A surface that mixes positive charge with greasy patches asks a binder to pair off long, flexible arginines and lysines while also covering a tyrosine and a proline-rich loop. That is the problem posed by this site on an HTH hxlR-type domain-containing protein from Bacillales. Every structure and every effect on binding here is computed, reflecting how a prediction model judges the interface rather than any measurement.

The target's sequence: MTSSPTTKHPDISLASCGYSRVLEIISNKWTSLVIYALENGSIRYGEMGRRIEGISKKMLTQTVRKLERDGLVQRHITPTVPPAVEYSLTPLGESLLLPMKELRQWARAHYASVEASRTAYDLANEKDSQSSTN

The starting design, a 63-residue minibinder: MDEWDEFDDYLMAFDKKELKEVFEEMGFDVEGLSEDELYELAFENFKEFLKQAEKFWKRKLKQ

This is the structural model for those sequences.
């Protein structure tokens, strides 16, 4: 199969590729967990911290601010004393849920096959090594 | 609501300009600090930040 003159292979680099940026988002543990925590609607900041096992308040704050900066979450402030601050996904953030779900489902369905293949490969190399010394 | 929940709510309610103003009213020189550095400073000065944040927030609501 050959590419046509009007079709180029994508020039993928970390600096120039939105794909690479999105991979950073979905592969970051805290970023992805915050996005998942918000999938069913807005959540108070404190509740989000309780839902995400092991996240520190410092890390949660930094994570939601990065996501807000990227336009993936939005903040809602109720002007009480103290304020009540809630986060929700923007439409852009919501659009990431399906790709992230599909990747997670693939991993759930197929990662055991990846492990099995790696194990078989490693055993085949070990057998070759052992058979040469018997 | 405990003081950590109040702290979080104040911290999350301010934009960067407002956060800088809170610290300046506390007597800190925060010129040139990044947003991450401002958050670290708030965590390092928990009780003092909480007091000043409440004062600033109440003043903002009167406007």
């Amino acid at each position: 199969m050959t590419s046509s003159p009007t079709t180029k292979h994508p020039d993928i680099s970390l600096a120039s590729c939105g794909y690479s940026r999105v991979l950073e988002i979905i592969s970051n543990k805290w970023t992805s967990l915050v996005i998942y925590a918000l999938e069913n609607g807005s959540i108070r900041y404190g509740e989000m911290g309780r839902r995400i096992e092991g996240i520190s308040k410092k890390m949660l704050t930094q994570t939601v601010r990065k996501l807000e900066r990227d336009g993936l979450v939005q903040r809602h402030i109720t002007p009480t004393v103290p304020p009540a601050v809630e986060y929700s996904l923007t439409p852009l953030g919501e659009s990431l849920l399906l790709p992230m779900k599909e990747l997670r489902q693939w991993a759930r369905a197929h990662y055991a096959s990846v492990e099995a293949s790696r194990t078989a490969y490693d055993l085949a190399n070990e057998k070759d090594s052992q058979s040469s010394t018997n | 609501m405990d003081e950590w929940d109040e702290f979080d709510d104040y911290l999350m309610a301010f934009d960067k300009k407002e956060l800088k103003e809170v610290f300046e009213e506390m007597g800190f020189d925060v010129e040139g600090l990044s947003e991450d550095e401002l958050y670290e400073l708030a965590f390092e000065n928990f009780k003092e930040f909480l007091k000043q944040a409440e004062k600033f927030w109440k003043r903002k609501l009167k406007q």

At the start, the binder's helix 1 lies against the target's R44, Y45, K57, P82 and P83. Helix 3 faces the target's K58, T61 and R65, and helix 4 meets its stretch from I77 to P83. Each round alters the binder, building on the best design so far, and is compared with that design. Substitutions are carried forward only where stated.

What happens with D9→N in helix 1 and F14→L in the loop after it? The design ranks about the same. Neutral N9 still rests on the target's P83 but gives up the salt bridge to R44 and the hydrogen bond to V85's backbone. L14 loses a backbone hydrogen bond to the target's R65 and only grazes R75. These polar links seem dispensable in the starting design.

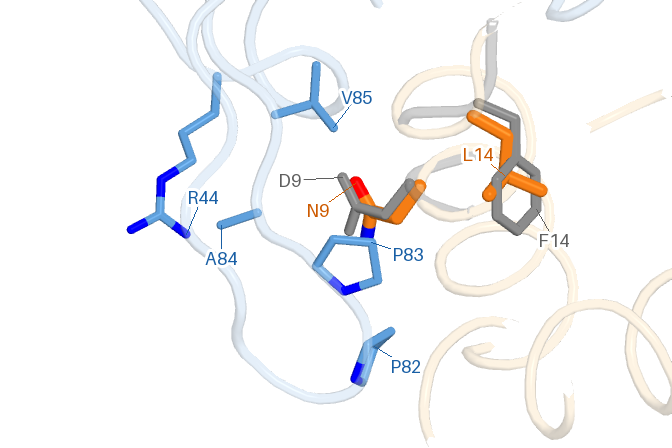
D9→N and F14→L near the target's R44, P83 and V85, with old side chains gray, new ones orange and target residues blue. Throughout, dashed lines are the polar contacts of just the one model drawn; the text goes by what most predictions agree on, which may be fewer bonds.

How does F14→L fare alongside E3→H in the opening loop? The pair is predicted to be harmless, though no help. Neither residue at position 3 holds a steady contact, and L14 again loses the bond to the target's R65. The ring at 14 appears to contribute little.

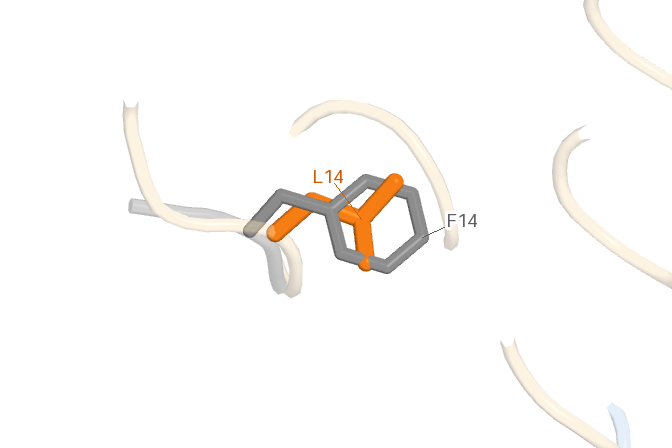
F14→L, with no target residue close enough to be drawn.

What follows from E35→D and Y39→W in helix 3, with W57→F in helix 4? This design ranks worse. Position 35 skims the target's R65 either way, but bulkier W39 loses tyrosine's packing on T61 and R65 and its hydrogen bond to R65. F57 keeps the target's P79 and P83 while letting go of I77, V81 and T80's backbone, for which phenylalanine has no donor. Either aromatic swap could be responsible.

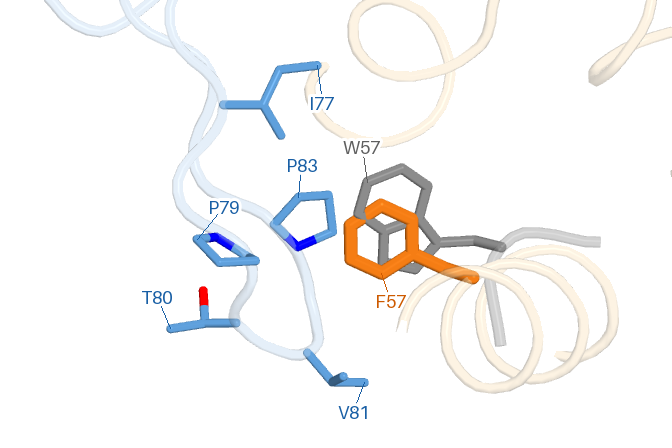
W57→F beside the target's I77, P79, T80, V81 and P83.

Where do W4→F and A13→S, both in loops, and E6→S in helix 1 leave the design? It is predicted to bind far worse, and the model cannot place it reliably. Previously, W4 touched the target's K57, E6 its P82, and A13 its I77 and P83. Serine's hydroxyl may suit that last, nonpolar spot poorly, but the cause cannot be singled out.

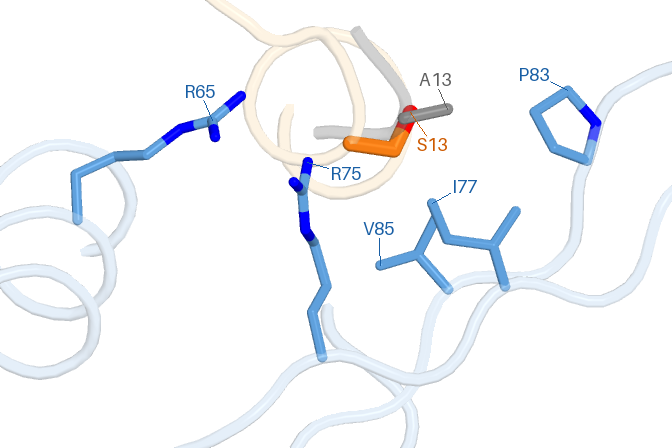
A13→S laid onto the earlier design's pose, near the target's I77 and P83.

What is the effect of D2→E in the opening loop, L11→I in helix 1 and E35→Q in helix 3? Together they are predicted to boost binding, and all are carried forward. Where D2 had no steady partner, the longer E2 lies against the target's S56 and K57 and hydrogen-bonds to K57's backbone. The binder's E3 also bonds to K57, and its W4 gains the target's Y45 and G46. Q35 now packs against and hydrogen-bonds to the target's R65, although positions 11, 14 and 39 lose their bonds to it. A better-seated opening loop is a plausible explanation, but no substitution is tested alone.

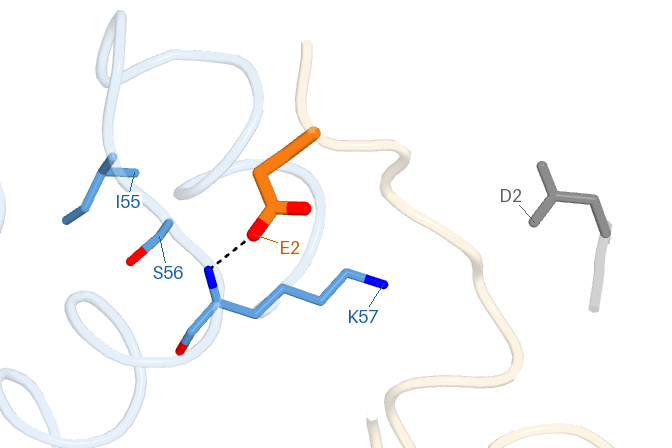
D2→E near the target's I55, S56 and K57, with the old binder laid onto the new pose.

How does the design respond to D9→W in helix 1 and E40→Q in helix 3? It comes out far behind in the prediction. W9 leans on the target's P82 instead of engaging R44, A84 and V85. Q40 slips back from the target's K58, and the binder's E2 loses its hold. Since asparagine was tolerated at 9 earlier, bulk may matter more there than lost charge.

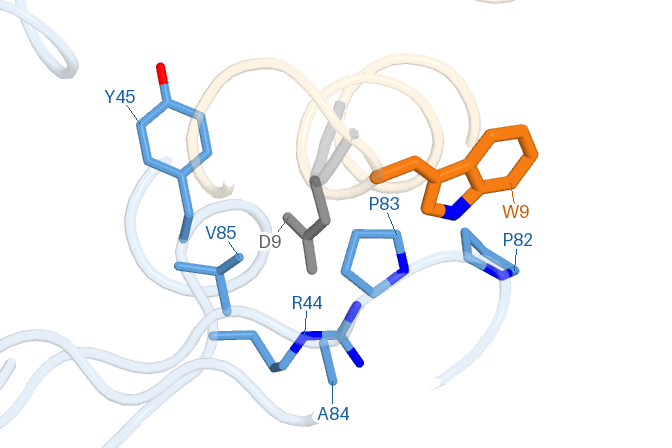
D9→W near the target's R44, P82, A84 and V85.

What about E3→F in the opening loop with F43→L in helix 3? The result ranks worse. F3 lacks the backbone bond to the target's K57, and the binder's E2 comes away too. The smaller L43 no longer reaches the target's Y45 and K57, suggesting that a broad ring fills this space better.

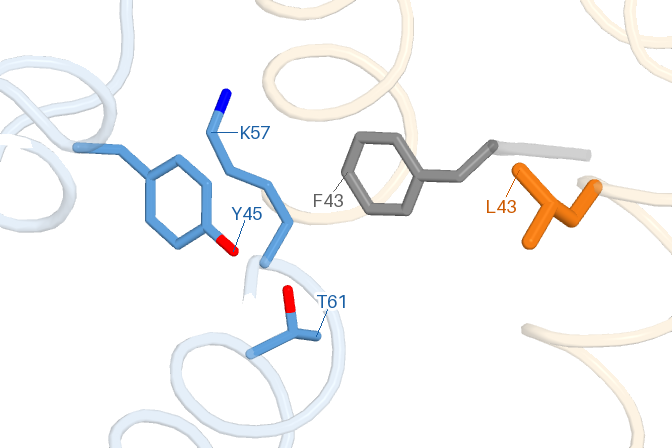
F43→L near the target's Y45, K57 and T61.

What do F14→W, in the loop after helix 1, and D36→S in helix 3 do? They are predicted to diminish binding sharply, leaving no dependable pose. F14 only brushed the target's R75, while D36 formed a salt bridge with R65 that serine cannot make. Crowding by tryptophan and loss of charge are both possible causes.

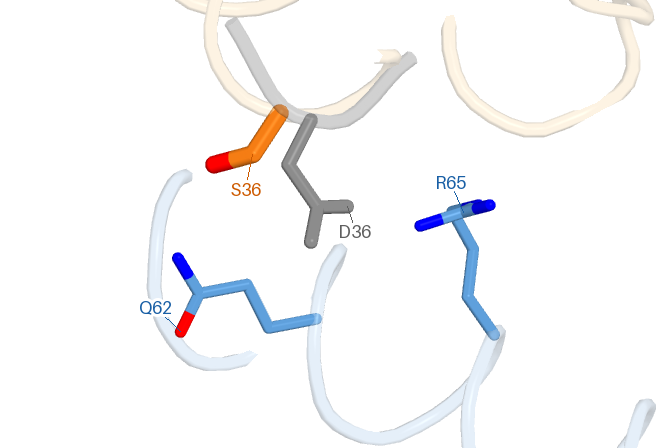
D36→S laid onto the earlier design's pose, near the target's Q62 and R65.

How do F14→L in that same loop, Y39→I in helix 3 and W57→Y in helix 4 work together? The design ranks far worse. L14 has no steady contact, and I39 only skims the target's T61 and R65. Y57 retains the target's P83 but loses I77, P79 and the bond to T80, while the binder's E2 detaches. F14→L was tolerated before, so suspicion falls more on the other substitutions.

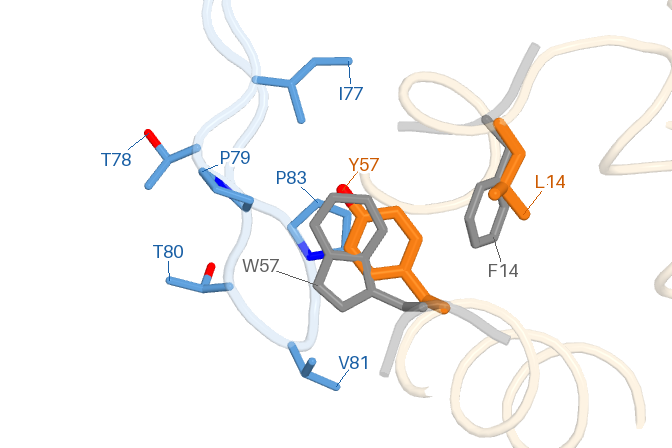
W57→Y and F14→L, with the target's I77 through V81 and P83.

What comes of D8→Q and Y10→V, both in helix 1? They are predicted to be harmful. Q8 touches the target's G46 and K57, but leaves Y45 and cannot form aspartate's salt bridge with K57. V10 still covers the target's P82 and P83. The binder's E2 also lets go, so the missing charge may loosen the region around the target's K57.

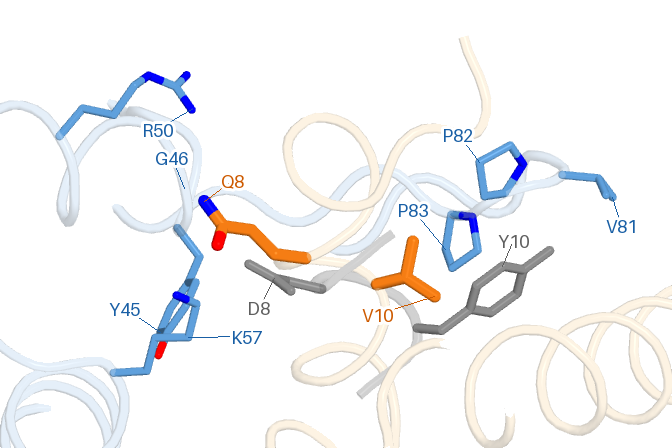
D8→Q and Y10→V near the target's Y45, G46, K57, P82 and P83.

How does the prediction treat M12→P in helix 1 with W57→S in helix 4? The design comes out far behind. P12 keeps the target's Y45, V85 and R75 but loses T61, and proline tends to distort helices. Little S57 touches only the target's P82, abandoning I77, P79, T80 and P83. New contacts from the binder's D9 to the target's R44, Y45 and G46 evidently do not compensate.

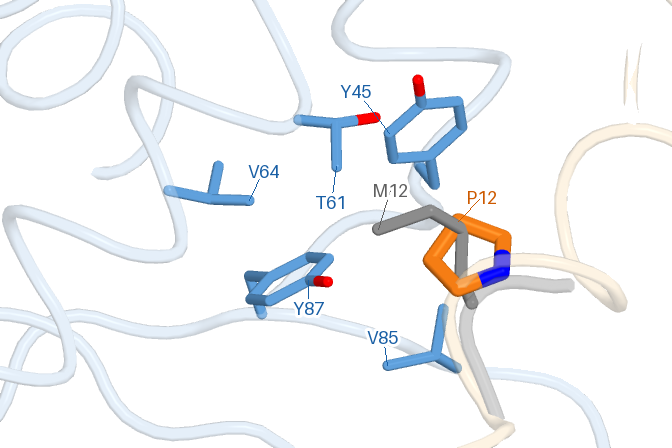
M12→P among the target's Y45, T61, V64, V85 and Y87.

What results from the loop substitutions E2→D and F14→M, plus E54→L in helix 4? The design is predicted to bind far worse. Shorter by one carbon, D2 loses the target's S56 and K57. M14 has no steady partner, L54 grazes the target's V81 as glutamate did, and the binder's W57 slips off P79. Reach at position 2 probably matters, though it may not explain so large a drop.

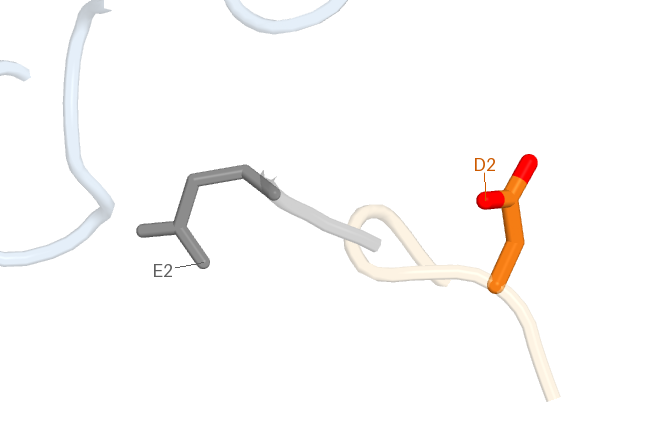
E2→D, with the old binder laid onto the new pose and no target residue close enough to be drawn.

What if E2→D comes instead with Y10→F in helix 1 and W57→Y in helix 4? This combination ranks worse. D2 again has no steady contact, while F10 preserves the packing on the target's P82 and P83. Y57 bonds to the target's T80 backbone and touches V81 and P83, but misses I77 and P79. Tyrosine seems able to mimic tryptophan's hydrogen bond without matching its breadth.

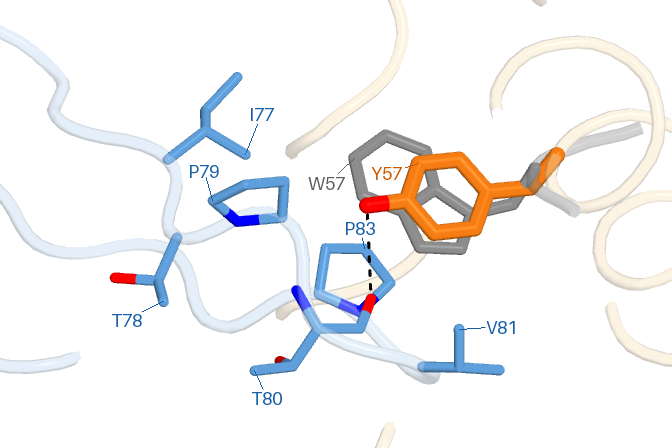
W57→Y beside the target's I77, P79, T80, V81 and P83.

How do W4→I in the opening loop and Q35→E in helix 3 fare? They are predicted to diminish binding. W4 had nestled among the target's Y45, G46, G49, R50, I55, S56, K57 and L60, hydrogen-bonding to G49's backbone. I4 merely brushes K57, and the binder's E2 detaches. E35 makes a salt bridge with the target's R65, so the vacated pocket is the likelier cause.

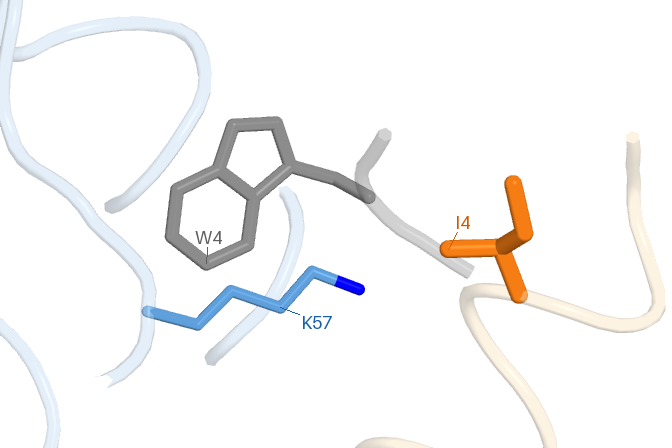
W4→I near the target's K57, with the old binder laid onto the new pose.

What is predicted for E3→Q in the opening loop, with E6→F and D8→N in helix 1? The design ranks far worse. Q3 loses the backbone bond to the target's K57, and F6 has no steady contact. N8 stays on the target's Y45 but forfeits the K57 salt bridge, and the binder's E2 comes loose. Stripping acids from a segment facing positive charges plausibly weakens its attraction.

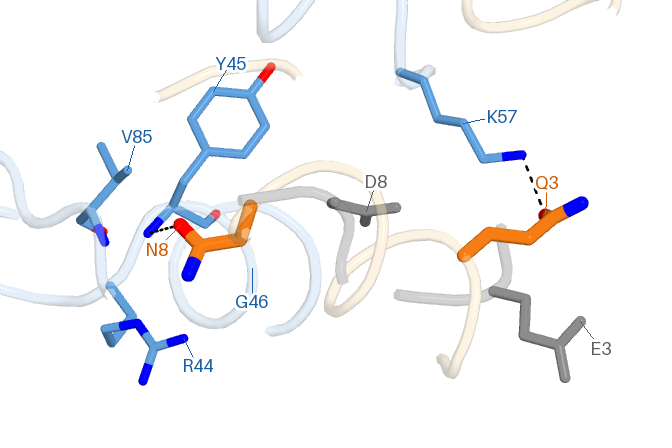
D8→N and E3→Q, with the target's R44, Y45, G46, K57 and V85.

What happens when the charges stay the same, with E3→D in the opening loop and D9→E in helix 1? The design comes out behind. E9 keeps the links to the target's R44 and V85's backbone, though its packing moves to P83. D3 and the binder's E2 lose their bonds to the target's K57, and W4 loses I55 and S56. Side-chain length apparently matters as well as charge.

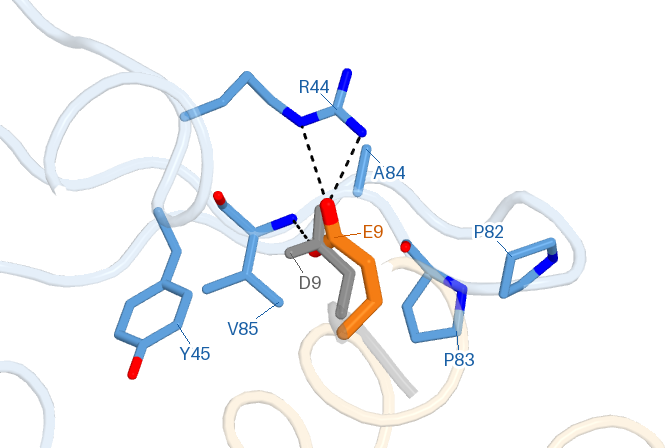
D9→E near the target's R44, P83, A84 and V85.

Where do D9→I in helix 1, A13→S in the following loop and D36→Y in helix 3 lead? They are predicted to be very harmful, and no trustworthy pose emerges. The acids that paired with the target's R44 and R65 are gone, and a hydroxyl replaces a hydrogen on the methyl that met I77 and P83. A13→S has now twice accompanied such a collapse, but never alone.

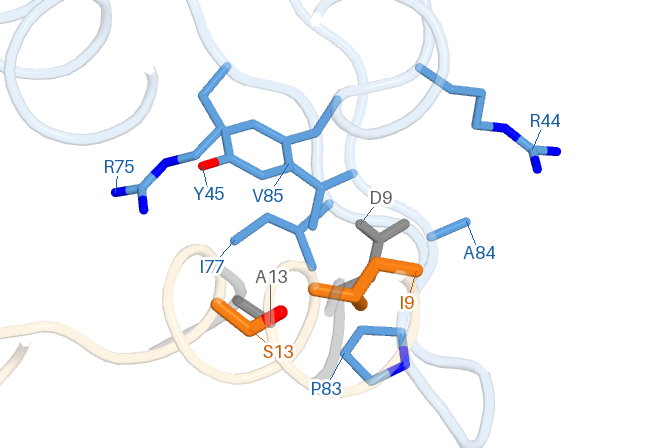
D9→I and A13→S, with the target's R44, I77, P83 and V85.

What do Q35→F and E40→D in helix 3, with L61→Q in helix 4, bring? The design is predicted to bind far worse. F35 lies on the target's T61 and R65 without a hydrogen bond, D40 forms a salt bridge with the target's K58, and polar Q61 retreats from P79. The whole pose shifts and the binder's E2 detaches, which may outweigh the local gains.

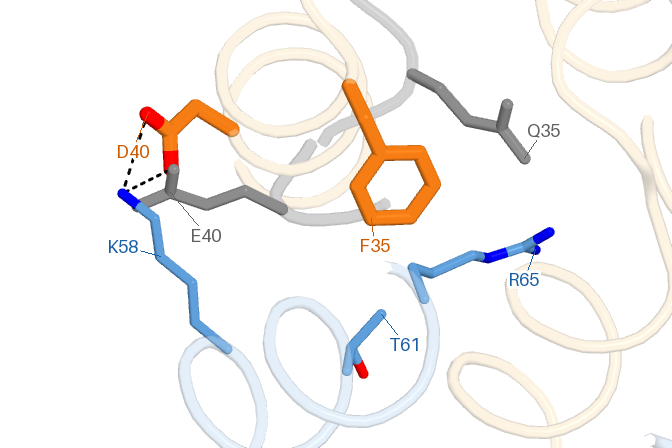
Q35→F and E40→D near the target's K58, T61 and R65.

How does the design fare with Y39→I and A42→M, both in helix 3? It ranks better, and both are carried forward. I39 keeps the target's T61 and R65 and adds Q62, while M42, like alanine, makes no steady contact. The binder's I11 gains the target's Y45, E6 regains P82, and W4 gains a backbone bond to R50, although Q35's hydrogen bond and D36's salt bridge to R65 disappear. Y39→I also appeared in a much poorer design, so its value probably depends on context. M42 might help through packing within the binder, but the contacts do not show this.

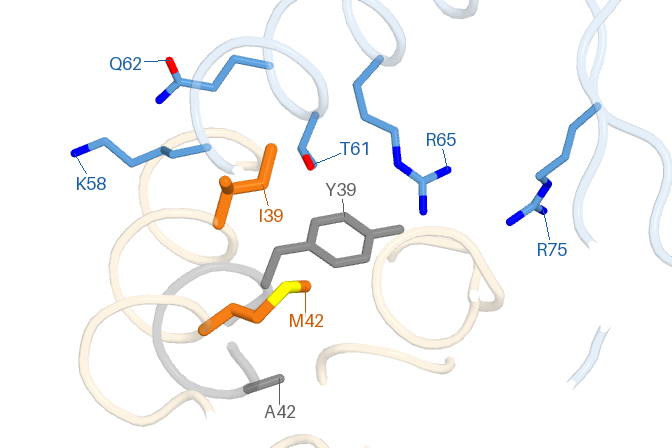
Y39→I and A42→M near the target's T61, Q62 and R65.

The best design overall carries D2→E, L11→I, E35→Q, Y39→I and A42→M. It ranks far better than the start, and its interface is predicted with confidence.

Its sequence: MEEWDEFDDYIMAFDKKELKEVFEEMGFDVEGLSQDELIELMFENFKEFLKQAEKFWKRKLKQ

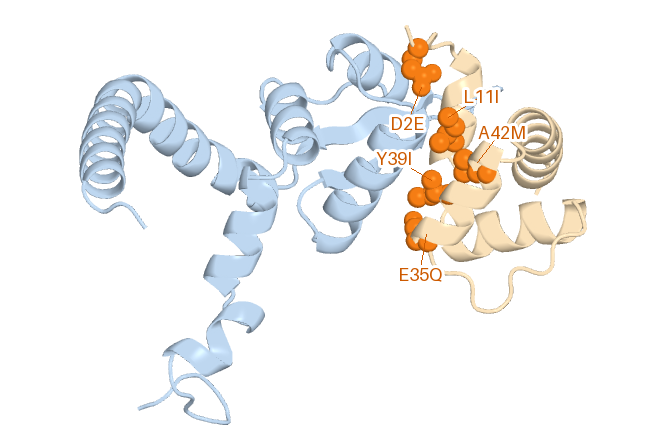
The whole final complex, with the target pale blue, the binder pale orange and side chains that differ from the start as orange spheres.

The predictions favor a binder anchored by tryptophan at both ends: W4 in the target's pocket by Y45, G49 and K57, and W57 across its I77, P79 and P83. Around the target's K57, they favor glutamates at binder positions 2 and 3 and aspartate at 8, with a compact residue at 9, preferably aspartate, facing R44. Between these anchors, the favored design offers nonpolar side chains: M12 against the target's Y45 and V85, A13 against P83, and I39 and F43 against the helix bearing T61. Polar bonds to the target's R65 look more negotiable. Although the grouped substitutions leave individual blame uncertain, the predictions argue against shrinking either tryptophan, shortening or neutralizing the acids near the target's K57, adding bulk at 9, and placing proline at 12 or serine at 13.